# Mutational analysis of a minibinder against a Bacteroidota tautomerase

The target was a tautomerase from Bacteroidota.

Target sequence: MPYIQLEVRNHYPIETKKALAKAIGKAYAEIMEADIRRITVTIRELGDGSIWRCSEDEPWPAAIMMCDIRSGRPESMREELSKALVLLCNTHLELAVNELNIEFTQHSGDEMYHQWLGRLSDDWKPGGN

Starting binder sequence: GLKELRKEMLDIMLDALGFADSYAEEAEKDKSEEGKEARKAHKNMYKYANQIFMIFLKAGDDDEEARAEIAKLARAFMKNVKIFAEYVERMKKQ

A model of the two together, with the target as the first chain:
């Protein structure tokens, strides 16, 4: 199950977060060729003082997104998704494009229980969502 | 098809938005009419980029009407890029 974890400093209205989660799910499903019903998004509002990007001077409150996905999707799909996610986070949360870092963690399909199959999954392949 | 165009458009749009973002603080501090115009152009860049991306998510790969609408929005996006870029050039010359 694709899992998108977004960590931000600010707090947002529930409807803003719901709209963002909807947009992320749609973008992920289209770009990564996934069933939107399999996508889970968390938005972790850490608050002032709980998230920092380091620098040579003062650290600054930036955002990070962790994308936990099955292995098999090529770099070009992951790169395209990253660009879309940066745009969506700006649109909904007003994060500048340089405020959000995106990390991918990839695992074999057999490290994921697939509820619809009732078994551990396989790696991703084209057409085999 | 539109999937290949989407990839290219995201590259172009994110490059332009990143450029504009790197000068956003200067534009925010500038109370002149030029500063106001630049901030509006920056906001419009994001607006049009979002609209373009939403069309890509809805359209089929061979949707000619979607391709035409994307082209129209891309022209609007690029007009605002030009406005913002000209602002940055004027600011640097001062």

Every structure and binding effect described here was predicted by computation rather than measured.

## 1. L to D at position 10

In the starting binder, the initial reference, L10 lay against target E80 and A84. With aspartate there, predicted affinity fell sharply, and no reliable binding arrangement emerged. A negative charge beside the target's E80 was probably a poor substitute for hydrophobic packing.

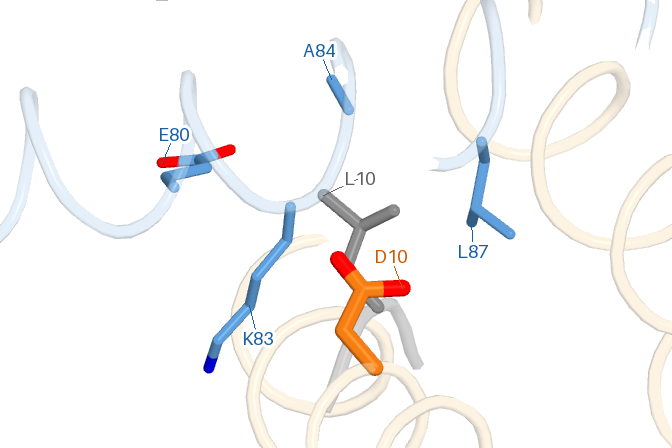
L to D at binder position 10 near target E80, K83, A84 and L87, with the old side chain gray, the new one orange and target residues blue. In every panel, a dashed line is a polar contact in that particular model; the text counts only contacts that most of the models share.

## 2. E to P at position 33

Binder E33, in helix 2, made no persistent contact with the target. The proline form was predicted to grip about as tightly as the reference and was not adopted. Proline made no lasting contact either, which may explain the tolerance.

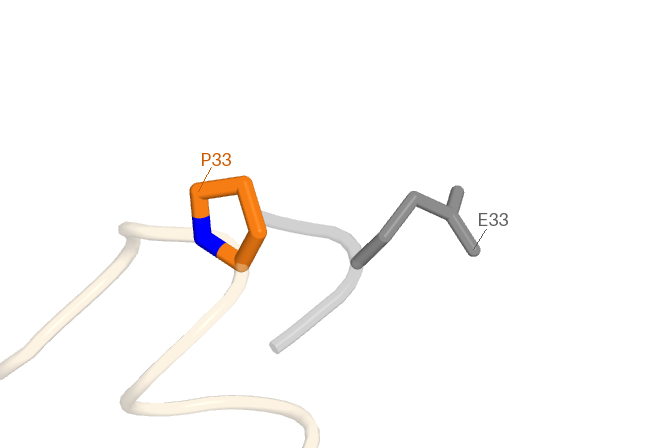
E to P at binder position 33, with no target residue near enough to draw.

## 3. L to I at positions 10 and 57

Binder L10 touched target E80 and A84, while binder L57, in helix 2, met target K26, A27 and E30. Together, the mutations greatly weakened predicted binding, leaving the binder's placement uncertain. Isoleucine branches closer to the backbone and may have fitted these helical sites poorly, although neither mutation was tested alone.

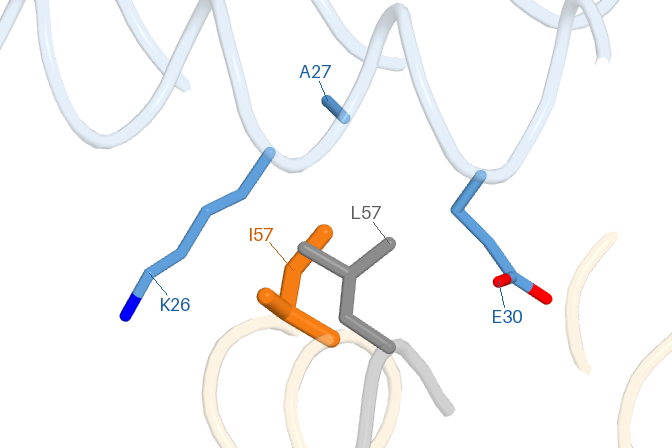
L to I at binder position 57, beside target K26, A27 and E30.

## 4. D to S at position 21

Binder D21, in helix 1, rested on target V97 and hydrogen-bonded to its backbone. The serine mutant's predicted affinity increased, and it became the reference. S21 only grazed target V97 and N98, so added contact did not explain the gain. A small, uncharged residue may have been easier to accommodate against this loop.

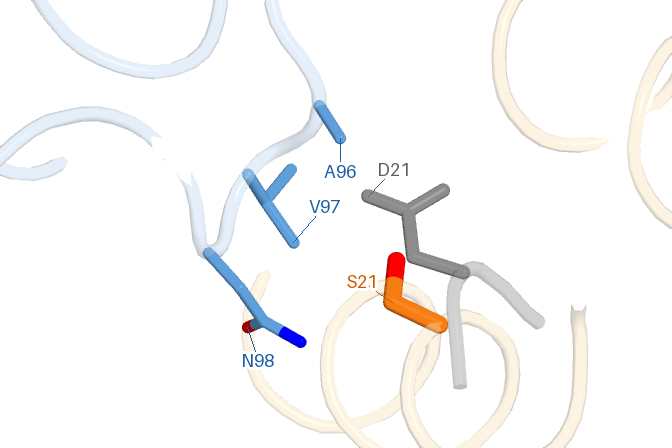
D to S at binder position 21, beside target A96, V97 and N98.

## 5. L to A at position 10 and L to Y at position 57

Binder L10 contacted target E80 and A84, and binder L57 covered target K26, A27 and E30. This form was predicted to grip far less tightly than the reference, and its position was unresolved. Alanine may have left a gap, or tyrosine may have crowded the target helix.

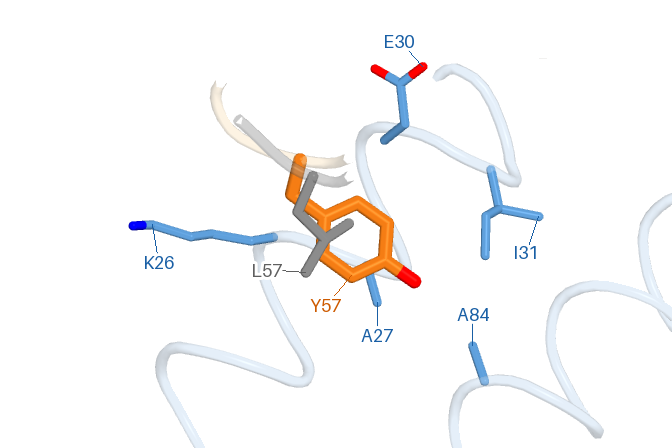
L to Y at binder position 57, near target K26, A27, E30, I31 and A84.

## 6. D to E at position 15

Binder D15, in helix 1, had no consistent partner on the target. The mutation left predicted binding essentially as it was, and the reference stood. Glutamate kept the charge and likewise found no partner, suggesting that this position contributed little to the interface.

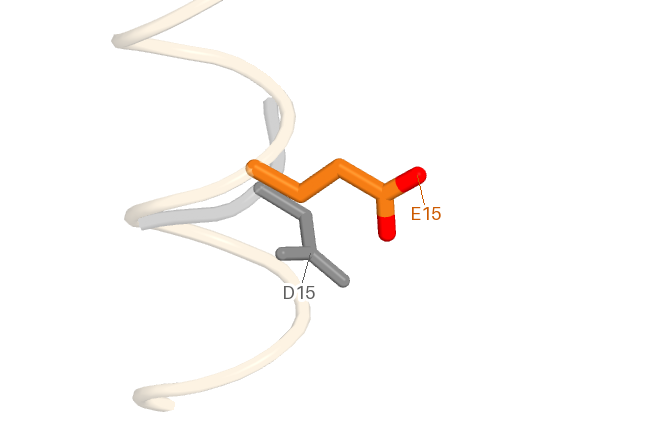
D to E at binder position 15, with no target residue within drawing range.

## 7. R to Q at position 6

Binder R6, in helix 1, formed salt bridges with target E30 and E80. The glutamine mutant's computed affinity dropped steeply, and no convincing complex was obtained. Shorter and neutral, glutamine presumably could not replace a positive charge linking two acidic side chains.

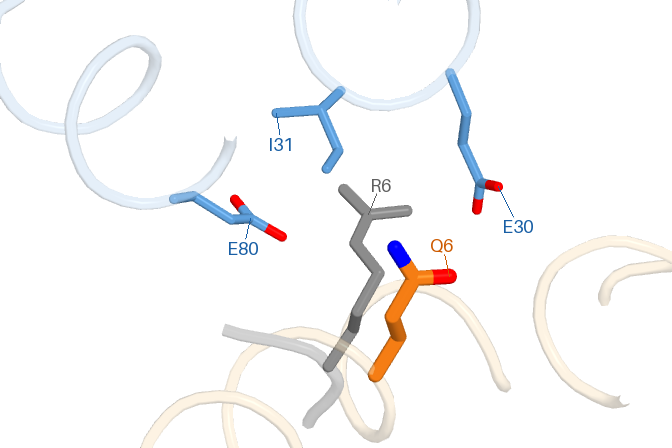
R to Q at binder position 6, near target E30, I31 and E80.

## 8. Y to W at position 46 and L to Y at position 57

Binder Y46, in helix 2, lay against target N90 and V97 and hydrogen-bonded to the latter's backbone; binder L57 met target K26, A27 and E30. The modelled grip of this form was much looser than the reference's, with no dependable placement. Either larger side chain might have obstructed the fit.

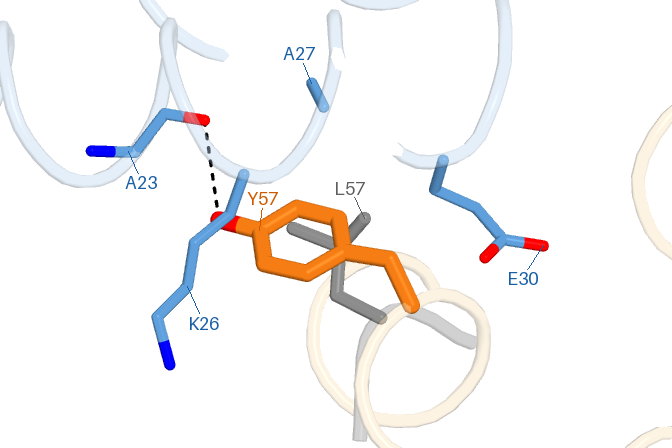
L to Y at binder position 57, beside target A23, K26, A27 and E30.

## 9. S to P at position 21

Binder S21 lightly brushed target V97 and N98. Proline weakened predicted binding, so serine was retained. P21 only skimmed target N98, and binder A49 lost its contact with target L87. Lacking a backbone amide hydrogen, proline may have distorted helix 1.

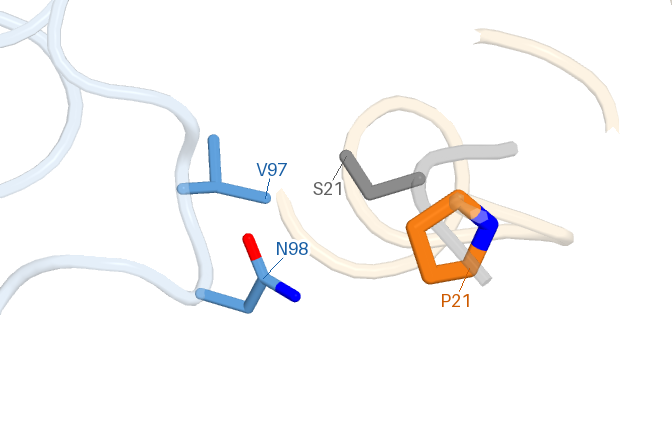
S to P at binder position 21, beside target V97 and N98.

## 10. N to Y at position 50 and F to D at position 53

In helix 2, binder N50 touched and hydrogen-bonded to target T91, while binder F53 nestled among target A27, I31, A84, L87 and L88. Predicted affinity decreased greatly, and the mutant could not be placed with confidence. Burying a charge in that hydrophobic patch was a likely cause, though tyrosine's effect was not isolated.

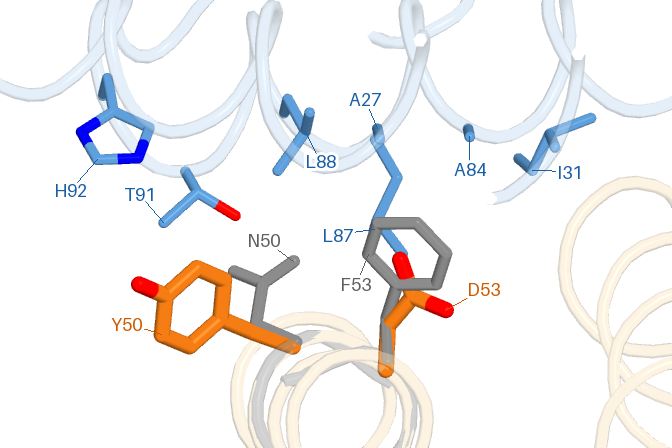
N to Y at binder position 50 and F to D at position 53, overlaid on the reference pose near target A27, I31, A84, L87, L88, T91 and H92.

## 11. F to Y at position 53

Binder F53 occupied that same hydrophobic patch. The tyrosine form was expected to hold about as tightly as the reference and was not carried forward. Y53 kept target A27, A84, L87 and L88 but lost I31. Elsewhere, binder L10 reached target K83, and binder S21 and N50 gained hydrogen bonds to target N98 and N90, respectively. The aromatic ring apparently preserved the essential packing.

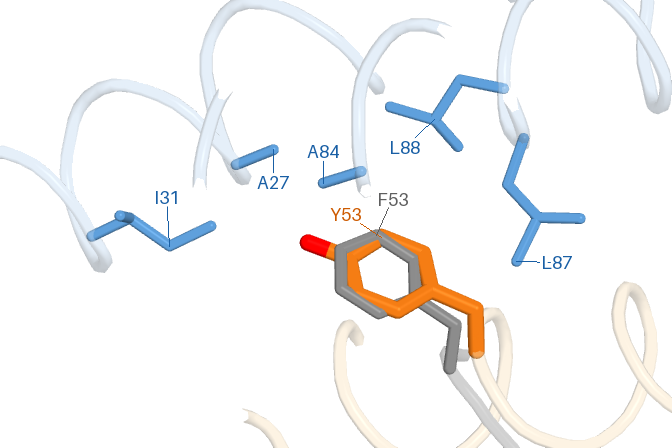
F to Y at binder position 53, among target A27, I31, A84, L87 and L88.

## 12. K to R at position 7 and A to S at position 49

Binder K7, in helix 1, leaned on target E80, and binder A49, in helix 2, on target L87. The mutations greatly strengthened predicted binding, and both entered the reference.

R7 kept its contact with target E80 and added a salt bridge, whereas S49 only grazed target L87 and T91. Binder M13 and L14 gained contact with target L87, binder L10 exchanged target A84 for K83, and binder Y46 released target V97. The salt bridge and repacking plausibly helped, but neither mutation could be credited alone.

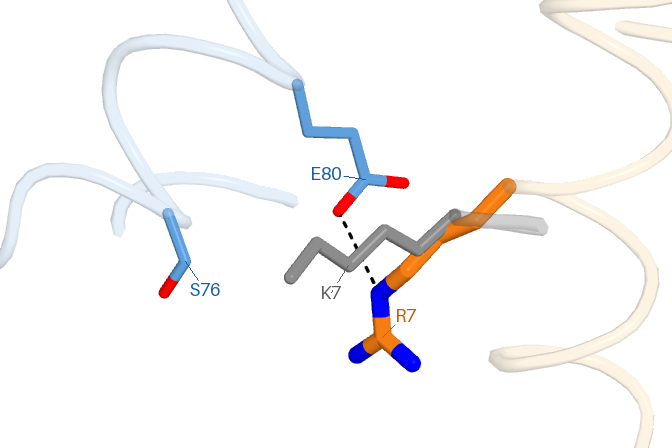
K to R at binder position 7, beside target S76 and E80.

## 13. L to F at position 14 and S to N at position 21

In the new reference, binder L14 contacted target K83, V86 and L87, while binder S21 touched target A96 and hydrogen-bonded to the V97 backbone. The mutant's predicted affinity fell markedly. F14 kept the same partners, but N21 scarcely reached target V97. Despite some new contacts from helix 2, binder M13 and L17 lost target L87, suggesting that added bulk displaced helix 1.

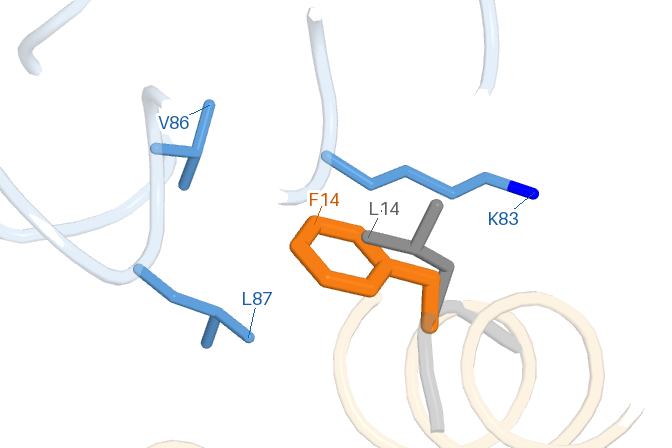
L to F at binder position 14 near target K83, V86 and L87, with the reference overlaid on the mutant's pose.

## 14. L to R at position 10 and Y to E at position 46

Binder L10 lay against target K83, and binder Y46 against target N90, T91 and E94. This form was predicted to grip much less tightly and had no well-defined bound position. Repulsion was possible at either site: arginine near target K83, or glutamate near target E94.

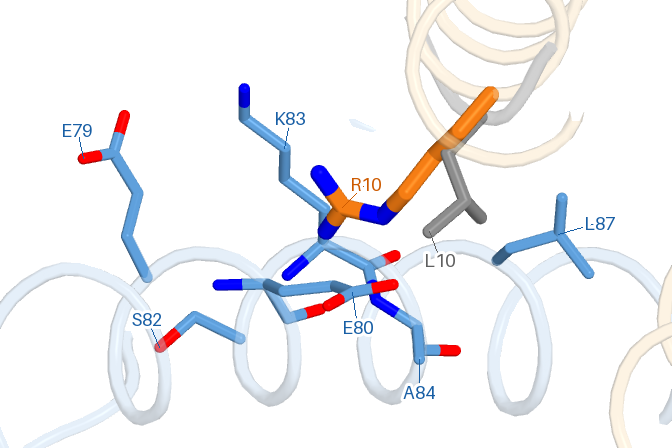
L to R at binder position 10, overlaid on the reference pose near target E79, E80, S82, K83, A84 and L87.

## 15. N to F at position 50 and L to A at position 57

Binder N50 touched target T91 and hydrogen-bonded to H92; binder L57 covered target K26, A27 and E30. The mutations substantially weakened computed binding. F50 settled against target L88 and H92 without the hydrogen bond, and A57 hardly reached target K26 and E30. Binder S21 also lost its bond to target V97. These losses apparently outweighed gains such as a salt bridge between binder K3 and target E33.

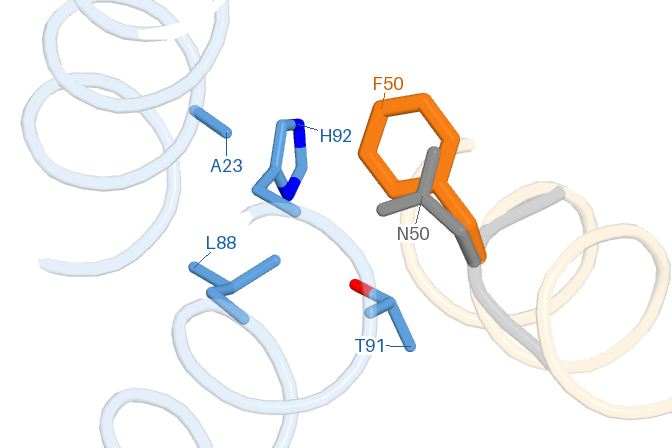
N to F at binder position 50, near target A23, L88, T91 and H92.

## 16. G to W at position 18 and S to M at position 21

In helix 1, binder G18 just brushed target V97, while binder S21 engaged target A96 and the V97 backbone. Predicted affinity dropped far below the reference's. Both new side chains lay against target V97 and N98, but serine's hydrogen bond disappeared, and binder M13 and L17 lost target L87. As in mutant 13, extra bulk may have shifted the helix.

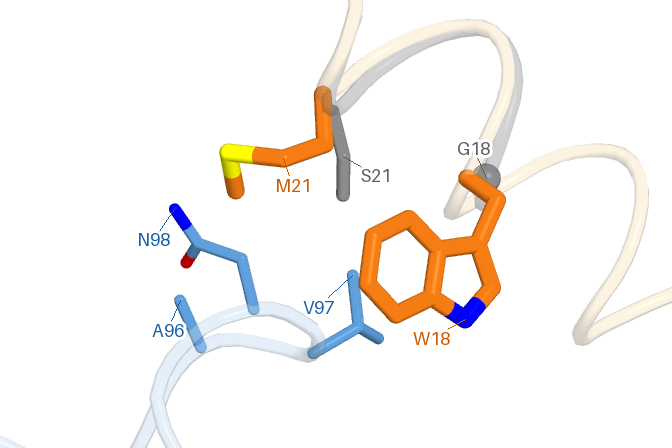
G to W at binder position 18 and S to M at position 21 near target A96, V97 and N98, with the reference overlaid on the mutant's pose.

## The resulting design and the target's preferences

Mutant 12 was the best design, with far stronger predicted binding than the start. It carried K to R at position 7, D to S at position 21 and A to S at position 49.

Final binder sequence: GLKELRREMLDIMLDALGFASSYAEEAEKDKSEEGKEARKAHKNMYKYSNQIFMIFLKAGDDDEEARAEIAKLARAFMKNVKIFAEYVERMKKQ

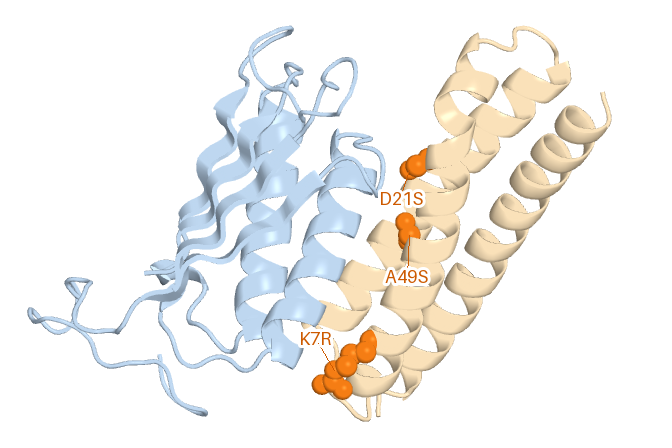
The final complex, with the target pale blue, the binder pale orange and side chains differing from the start as orange spheres.

The predictions favored complementary charges on binder helix 1: R6 bridging target E30 and E80, R7 pairing with target E80, and D11 with target K83. Of these, only R6 was tested alone. They also favored a hydrophobic face, with binder L10, M13, L14 and L17 covering target K83, V86 and L87, and a small, neutral serine at position 21 beside the target's V97 loop.

On helix 2, they favored an aromatic ring, F or Y, at position 53 and leucine at 57. Binder Y46 and N50 supplied aromatic and polar contacts around target T91, and binder M54 met target A23.

The predictions disfavored aspartate at binder position 10, loss of the positive charge at 6, and proline at 21. Paired mutations, whose individual effects remained uncertain, also argued against replacing L57, introducing acidic residues at 46 or 53, and adding bulk at 14, 18, 21, 46 or 50.